# Side-chain swaps in an antibody Fv against a Rhizobiaceae DUF1488 protein

The site on this DUF1488 domain-containing protein from Rhizobiaceae posed a mixed chemical problem. An arginine-rich helix led into a loop of small residues, followed by a helix carrying an aspartate and a hydrophobic patch. An antibody had to accommodate both kinds of charge, exposed backbone and nonpolar surface within one footprint.

Target sequence: MPAIGAIWRAEIDAVEFHVDSGYRFVVHRNVFRTLRGSPAAGDICVAFAEAHGEAFLAAAQARIASDGSETTRAFHLNSRQVRRAMTGTSNRTAILREPGPR

Starting Fv: VH: QVQLVQSGAEVKKPGASVKVSCKASGYTFTDYDLNWMRQAPGQGLEWMGWIVPELRLTKYADKFQGRVTFTLDTSISTAYMELSRLRSDDTAVYYCARGPNEDLDPRTYWGQGTLVTVSS VL: DVVMTQSPLSLPVTLGQPASISCRSSQSLQDSNGDNDLHWYLQKPGQSPQLLIYKASTRASGVPDRFSGSGSGTDFTLKISRVEAEDVGVYYCMQIFEPPHTFGQGTKLEIK

Predicted starting complex, target first:
């Protein structure tokens, strides 16, 4: 999987990546903690996003389609959106864990 | 049952290196991060860093950066901590510990500890 | 780095009496879900630390109900409603909110 160009933005405590030539996506550190079930740091968040690049891109595309992409250029992904994309992706090479009871 | 079994006590001279092993059993090794801590005699606990088996990533506390290396052998569910250029103030009990995974098991488990003594 | 400060550092207690240990962090340990990334450990003499409380208030399996944790954000408390002889040891709080993960200095609980 080619790199999605994920970078750590310390000032907003988040990963940033871009989709196509114009859509900016922001994923807060807390989303990675939720997806991993374990503590996260900026470098782990970037590594996780790159390791799951297909799912992050798929979640981003779905968000654009559902929210009318021409009305905003900056999007935030939550854990549910990414996890949904991982479930679709991971059916072939399972690396996503099911959430435990809360 | 979750167990972390560490290698035995070691006596080293200043300037040497030590490699402590931590064999995990009773769970899927790549589902949890592993932490390394140490405790000097009569003192408190100090976090040395962690290793993320899923991503093959390490993070070291700044104090140990450049002297410590964490490695894995996932085929035998074993983690290793190597500390180089030992000094007398590196004398401590070294622990591995499984971090939590809130989707699976939020509890932590610690190895029995490995005493490393550094003396001239 | 998140600094964890425990008080008291030494806690002599009469058998059967309550005990209370405070842990303060230099920044909030509360995540966006409202969970607090703070654990309490007991290290009995000659043993490795054992988990008592995770997420500030949840008892680990097998831990007696006389142990309870409370607090949020920066202020946390471990309480023992009736101290027993087996409770002797050093108590540590540990934050796992942000690396480097850090411990309080420890509270040595002793029976008077």
């Amino acid at each position: 999987m080619p790199a999605i160009g994920a970078i750590w933005r310390a000032e907003i405590d988040a990963v940033e990546f871009h989709v196509d030539s114009g859509y900016r996506f922001v994923v807060h550190r807390n989303v990675f903690r939720t997806l991993r079930g374990s503590p996260a740091a900026g470098d782990i968040c970037v590594a996780f996003a790159e390791a799951h690049g297909e799912a992050f891109l798929a979640a981003a595309q779905a968000r654009i389609a559902s929210d009318g992409s021409e009305t905003t250029r900056a999007f935030h992904l939550n854990s549910r959106q990414v996890r949904r994309a991982m479930t679709g992706t991971s059916n072939r090479t399972a690396i996503l864990r099911e959430p435990g009871p809360r | 049952q979750v167990q972390l079994v560490q290698s035995g006590a070691e006596v080293k001279k200043p300037g040497a290196s030590v490699k402590v092993s931590c064999k995990a059993s009773g769970y899927t090794f790549t589902d949890y991060d592993l932490n390394w801590m140490r405790q000097a005699p009569g003192q408190g606990l100090e976090w040395m860093g962690w290793i993320v088996p899923e991503l093959r990533l390490t993070k070291y506390a700044d104090k140990f950066q450049g002297r410590v290396t964490f490695t894995l052998d996932t085929s035998i569910s074993t983690a290793y901590m190597e500390l180089s250029r030992l000094r007398s103030d590196d004398t401590a009990v070294y622990y591995c510990a499984r971090g939590p995974n809130e989707d699976l098991d939020p509890r932590t488990y610690w190895g029995q500890g490995t005493l490393v003594t550094v003396s001239s | 780095d998140v600094v964890m400060t425990q008080s008291p550092l030494s806690l002599p207690v009469t058998l059967g009496q309550p005990a209370s240990i405070s842990c303060r962090s230099s920044q909030s340990l509360q995540d966006s879900n409202g969970d607090n990334d703070l654990h309490w450990y007991l290290q009995k003499p000659g043993q490795s630390p054992q988990l008592l409380i995770y997420k500030a208030s949840t008892r680990a399996s097998g831990v007696p109900d006389r142990f309870s944790g409370s607090g949020s954000g920066t202020d946390f408390t471990l309480k023992i409603s009736r101290v027993e002889a087996e409770d002797v040891g050093v108590y540590y709080c540990m934050q796992i909110f942000e690396p480097p993960h850090t411990f309080g200095q420890g509270t040595k609980l002793e029976i008077k």

All structures and outcomes were computed rather than measured, with each swap judged by comparing predicted interfaces. Residues are numbered sequentially along each chain, not by an antibody convention.

In the starting model, heavy Trp50, Val52, Leu55 and Leu57 covered the patch formed by target Ile44, Ala47 and Phe48, while CDR-H3 lay along target Gly37 to Pro39. Acidic residues from both chains paired with target Arg29, Arg33, Arg36 and Arg97. Each trial changed the working design, meaning the best variant up to that point, and was compared with it.

## Heavy Lys59Thr

Replacing heavy Lys59 with threonine in CDR-H2 ranked worse, so the starting Fv remained the working design. The lysine had only grazed target Asp43, and the threonine variant could not be placed reliably. A long, positive side chain may have offered useful attraction to that carboxylate even without close contact, something a short, neutral threonine could not supply.

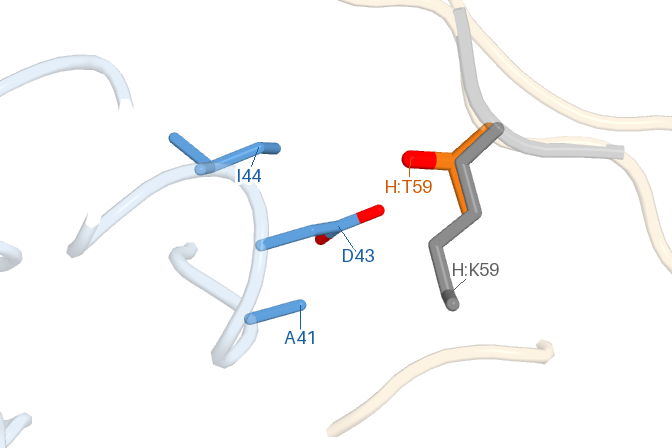
Heavy Lys59Thr is laid onto the earlier pose, with the old side chain in gray, the new one in orange and target Ala41, Asp43 and Ile44 in blue. Here and below, any dashes link polar atoms that lie close in one sampled model; some don't hold up in repeat predictions, and the text doesn't count them.

## Light His101Tyr

The swap of light His101 for tyrosine in CDR-L3 ranked far better and became the working design. Histidine had made no consistent contact with the target, whereas tyrosine brushed target Pro39 and Ala41. The pose shifted, bringing heavy Leu57 against target Asp43 and breaking the salt bridge between heavy Glu102 and target Arg33. The larger ring may have helped seat the Fv against the target loop, but such faint contacts did not explain the size of the gain.

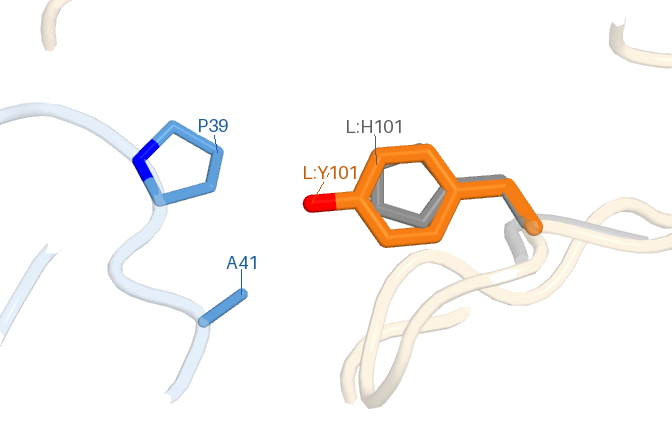
Light His101Tyr is shown near target Pro39 and Ala41, with the old binder laid onto the new pose.

## Heavy Asn101Asp

With aspartate in place of heavy Asn101 in CDR-H3, the design ranked far worse, and the swap was dropped. Asparagine had rested against target Gly37, but the variant yielded no dependable pose. Since the two side chains are nearly the same shape, the result suggested a need for the neutral amide, which can donate hydrogen bonds and may have supported the conformation of CDR-H3.

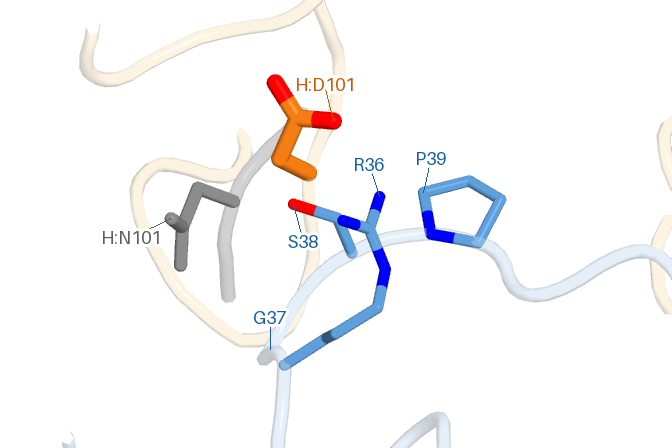
Heavy Asn101Asp is overlaid on the earlier pose beside target Arg36, Gly37, Ser38 and Pro39.

## Heavy Leu57Trp

Tryptophan at heavy position 57 in CDR-H2 ranked far worse than leucine and was not kept. Leucine had lain against target Asp43, Ile44 and Ala47. The variant's placement was too uncertain to assign contacts, though a plausible reading was that the rigid indole did not fit the space beside this helix.

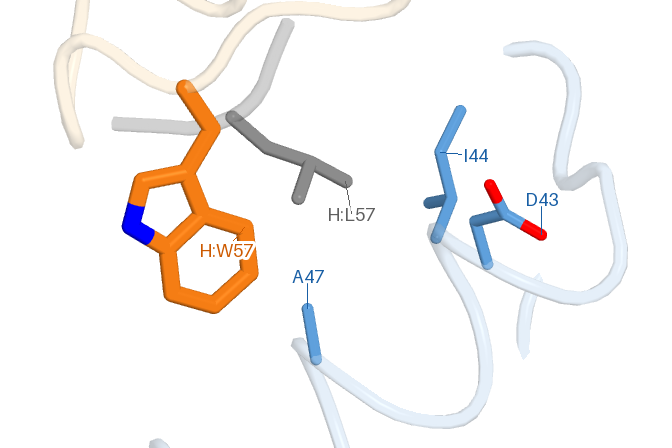
Heavy Leu57Trp is superimposed on the earlier pose with target Asp43, Ile44 and Ala47.

## Light Pro99Ser

Changing light Pro99 to serine in CDR-L3 ranked better, and the swap joined light Tyr101 in the working design. Proline had made a nonpolar contact with target Ala41, while serine formed a hydrogen bond to target Asp43. A small hydrogen-bond donor suits an exposed carboxylate, which may account for part of the gain.

The pose also moved. Heavy Glu102 regained its salt bridge to target Arg33 and light Phe97 settled against target Arg29, while heavy Leu57 left target Asp43, Ile44 and Ala47. The effect of the new bond could not be separated from this rearrangement.

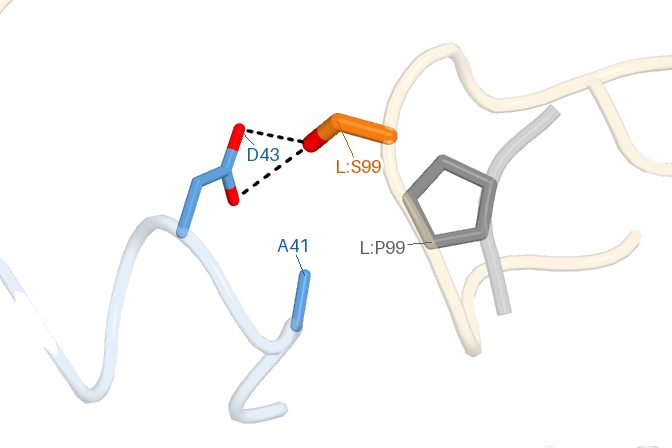
Light Pro99Ser is shown with target Ala41 and Asp43.

## Heavy Asp33Lys

Reversing the charge of heavy Asp33 in CDR-H1 with lysine ranked far worse, so aspartate stayed. It had formed a salt bridge with target Arg36, and no trustworthy pose emerged for the variant. The swap probably removed an important pairing and added repulsion near the arginine.

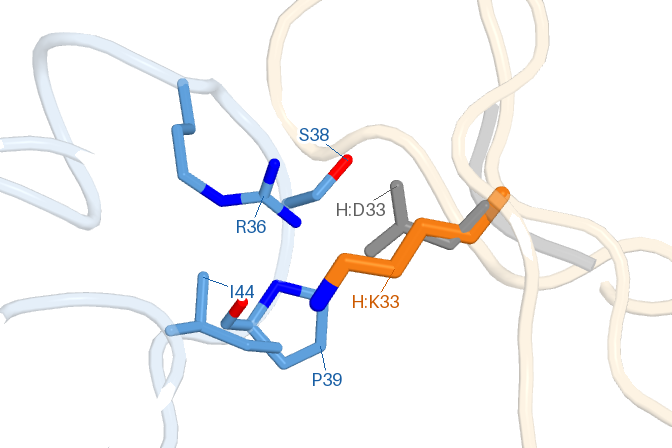
Heavy Asp33Lys is laid onto the earlier pose near target Arg36, Ser38, Pro39 and Ile44.

## Heavy Asn101Ile

The trial of isoleucine for heavy Asn101 ranked far worse and was set aside. Where asparagine had touched target Gly37, isoleucine lay against target Arg97 in a shifted pose. Heavy Glu54 gained contact with target Phe48, and light Ser32 met target Asp13 through packing and a backbone hydrogen bond. However, heavy Pro100 lost its backbone hydrogen bond to target Ser38. Together with the aspartate result, this suggested that asparagine helped align CDR-H3 with the target loop in a way that neither replacement could.

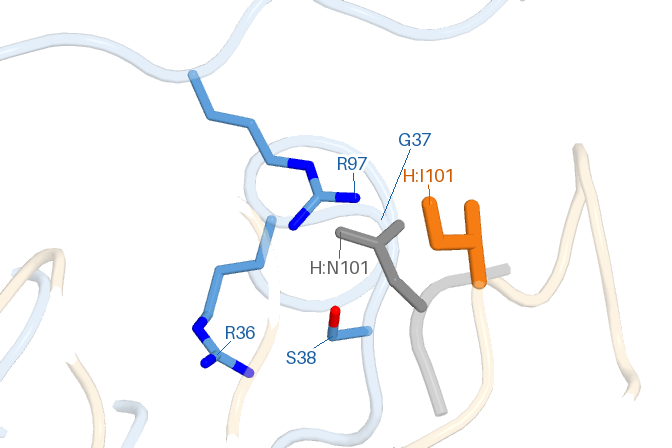
Heavy Asn101Ile appears with target Arg36, Gly37, Ser38 and Arg97.

## Heavy Leu55Phe

Putting phenylalanine in place of heavy Leu55 in CDR-H2 ranked worse, leaving the working design unchanged. The ring kept leucine's contacts with target Ala47 and Phe48 and also reached Ala51. Heavy Leu57 gained contact with target Ala47, as did light Asp37 with target Pro39. Yet neighboring heavy Glu54, which in the working design paired with target Arg36, lost that salt bridge. Accommodating the ring may have cost more than the extra packing returned.

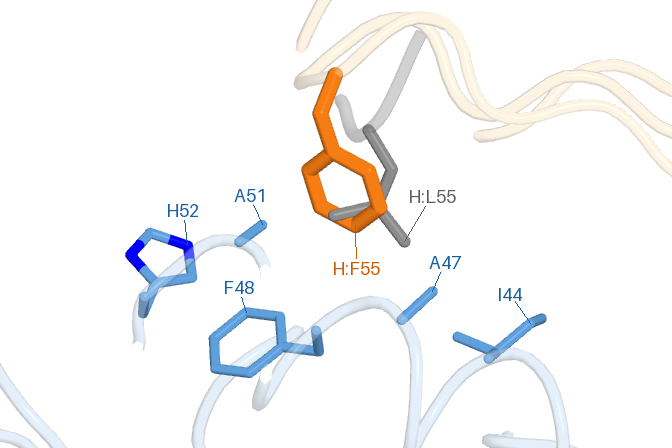
Heavy Leu55Phe is drawn with target Ile44, Ala47, Phe48, Ala51 and His52.

## Heavy Asp33Glu

Lengthening heavy Asp33 to glutamate ranked worse and was not carried forward. The salt bridge to target Arg36 gave way to marginal contact with Arg36 and Ile44. Heavy Asp103 replaced heavy Asn101 against target Gly37, heavy Leu57 met target Ala47, and light Asp35 met target Arg33. Charge alone seemed insufficient here, since one extra methylene apparently put the carboxylate out of position.

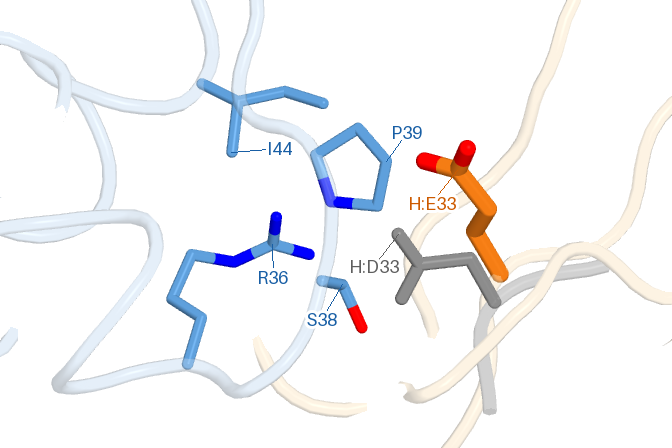
Heavy Asp33Glu is shown beside target Arg36, Ser38, Pro39 and Ile44.

## Light Asn33Gln

Glutamine in place of light Asn33 in CDR-L1 ranked about the same, and asparagine was retained. Both side chains rested on target Asn30, but only asparagine hydrogen-bonded to it. Heavy Leu57 also picked up contact with target Ala47. Either the hydrogen bond contributed little, as is common where water competes, or the added packing offset its loss.

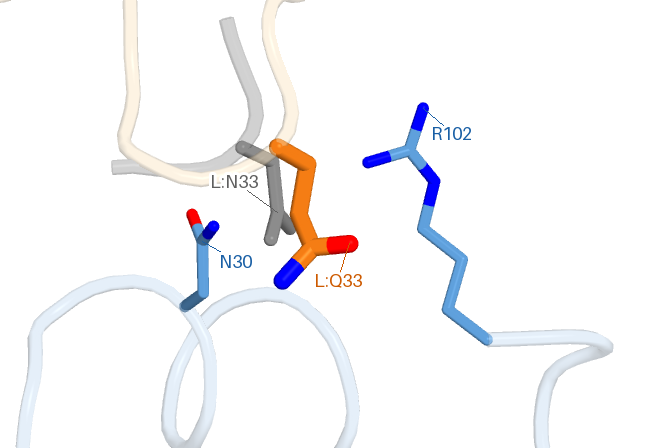
Light Asn33Gln appears with target Asn30 and Arg102.

## Heavy Leu55Ile

Exchanging heavy Leu55 for isoleucine left the ranking essentially unchanged, so leucine stayed. Isoleucine kept contact with target Ala47 and traded Phe48 for Ala51. Elsewhere, heavy Leu57 reached target Ala47 and light Asp35 formed a salt bridge with target Arg33. The patch appeared to tolerate different branching in an aliphatic side chain of the same size.

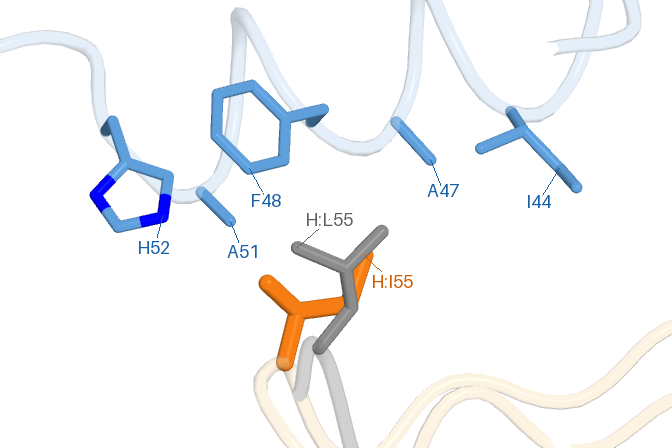
Heavy Leu55Ile is shown among target Ile44, Ala47, Phe48, Ala51 and His52.

## Heavy Leu55Trp

Enlarging heavy Leu55 to tryptophan ranked far worse, and the swap was discarded. The indole left target Ala47 and lay across Phe48, Ala51 and His52. As with phenylalanine, heavy Glu54 lost its salt bridge to target Arg36, and this time the backbone hydrogen bond from heavy Pro100 to target Ser38 went too. The penalty grew with ring size, consistent with bulk displacing the surrounding polar contacts.

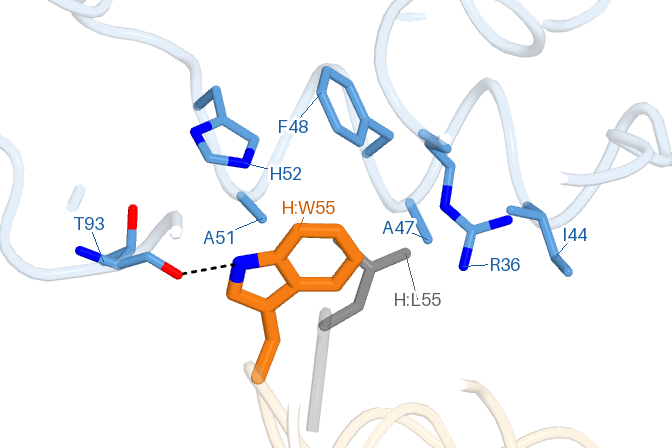
Heavy Leu55Trp is drawn with target residues including Arg36, Ala47, Phe48, Ala51 and His52.

## Heavy Leu55Val

Shortening heavy Leu55 to valine ranked roughly level with the working design, which kept its leucine. Valine preserved the contacts with target Ala47 and Phe48 and added Ala51. Heavy Glu54 came against target Phe48, and heavy Leu57 against target Ile44 and Ala47. These neighbors may have compensated for the smaller side chain.

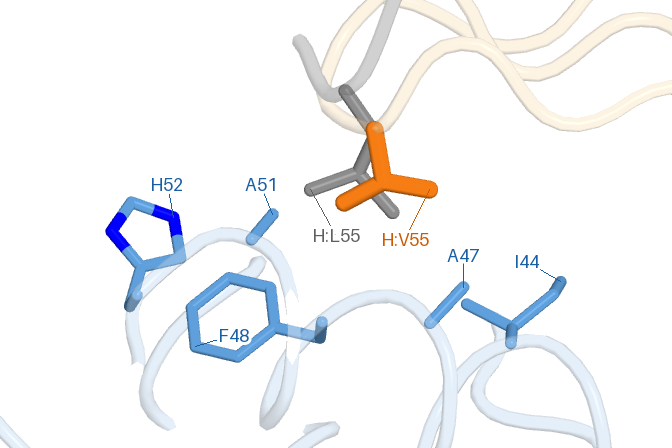
Heavy Leu55Val appears beside target Ile44, Ala47, Phe48, Ala51 and His52.

## Heavy Glu54Phe

When heavy Glu54 in CDR-H2 became phenylalanine, the design ranked worse, and glutamate was kept. The salt bridge to target Arg36 was replaced by contact with target Ile95, while heavy Leu57 took over from heavy Leu55 at target Ala47. As with the aromatic swaps next door, new nonpolar contact did not seem to repay the lost charge pair.

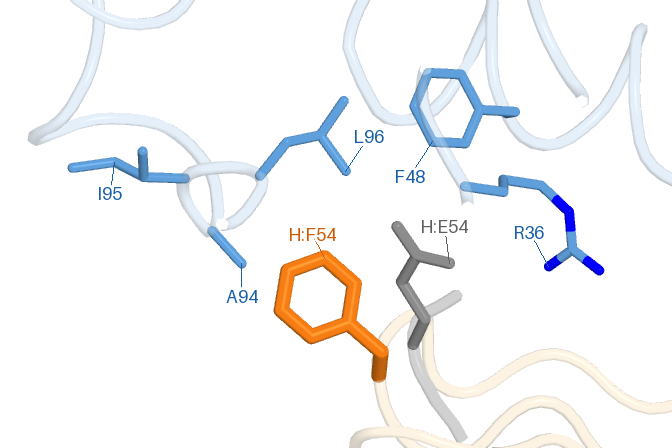
Heavy Glu54Phe is shown with target Arg36, Phe48, Ala94, Ile95 and Leu96.

## Light Ile96Asp

Aspartate in place of light Ile96 in CDR-L3 ranked better and entered the working design. Both residues sat against target Pro39, and the contact gained lay elsewhere, between heavy Glu54 and target Phe48. Added negative charge might have suited the arginine-rich site, but the aspartate formed no salt bridge, and the contacts left the gain largely unexplained.

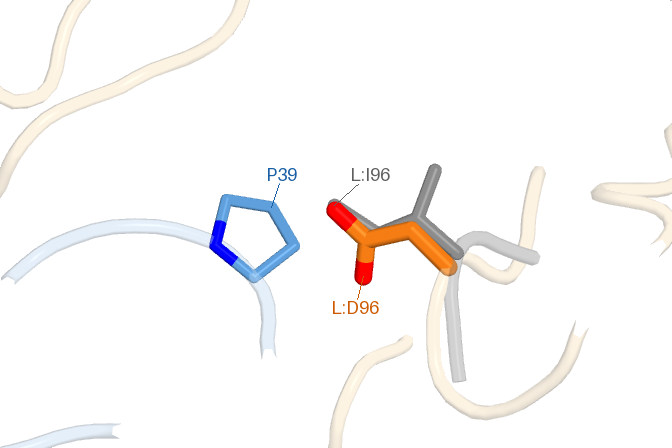
Light Ile96Asp is drawn next to target Pro39.

## Light Ile96Asp/Pro99Ser/His101Tyr

The best design overall carried light Ile96Asp/Pro99Ser/His101Tyr, all in CDR-L3, with the heavy chain unchanged. It ranked far better than the start, and its interface was predicted with confidence.

Final Fv: VH: QVQLVQSGAEVKKPGASVKVSCKASGYTFTDYDLNWMRQAPGQGLEWMGWIVPELRLTKYADKFQGRVTFTLDTSISTAYMELSRLRSDDTAVYYCARGPNEDLDPRTYWGQGTLVTVSS VL: DVVMTQSPLSLPVTLGQPASISCRSSQSLQDSNGDNDLHWYLQKPGQSPQLLIYKASTRASGVPDRFSGSGSGTDFTLKISRVEAEDVGVYYCMQDFESPYTFGQGTKLEIK

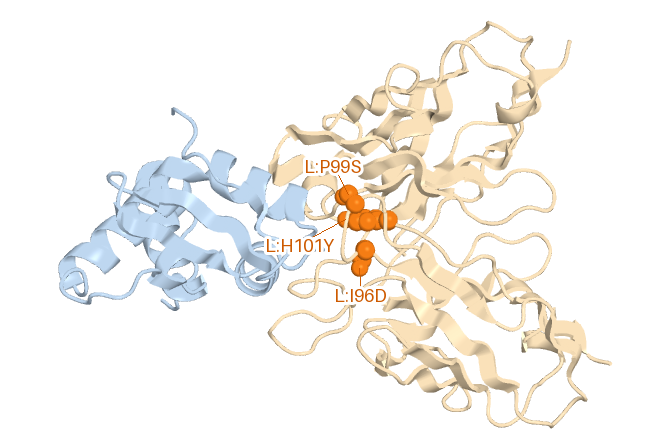
The whole final complex is shown with the target in pale blue, the binder in pale orange and the side chains that differ from the start as orange spheres.

## What this target wants from a binder

The predictions favored well-placed acids facing the target's arginines. Heavy Asp33 and Glu54 both paired with target Arg36, with aspartate preferred over glutamate at heavy position 33. In the final model, light Asp37 paired with target Arg33 and light Glu98 with target Arg29, though neither acid was varied. Target Asp43 was best met by a positive charge at heavy Lys59 and a small donor at light Ser99.

Along the target loop, the favored arrangement had backbone hydrogen bonds from heavy Pro100 and Glu102 with asparagine between them, plus light Asp96 and Tyr101 near target Pro39. On the hydrophobic helix, heavy Trp50 and Val52 covered target Ile44, and leucine, isoleucine or valine served about equally at heavy position 55.

The predictions disfavored aromatic bulk at heavy positions 54, 55 and 57, aspartate or isoleucine at heavy 101, threonine at heavy 59, and a positive charge facing target Arg36. Extra packing was a poor trade whenever it came at the cost of a salt bridge to target Arg36 or the backbone hydrogen bond to target Ser38.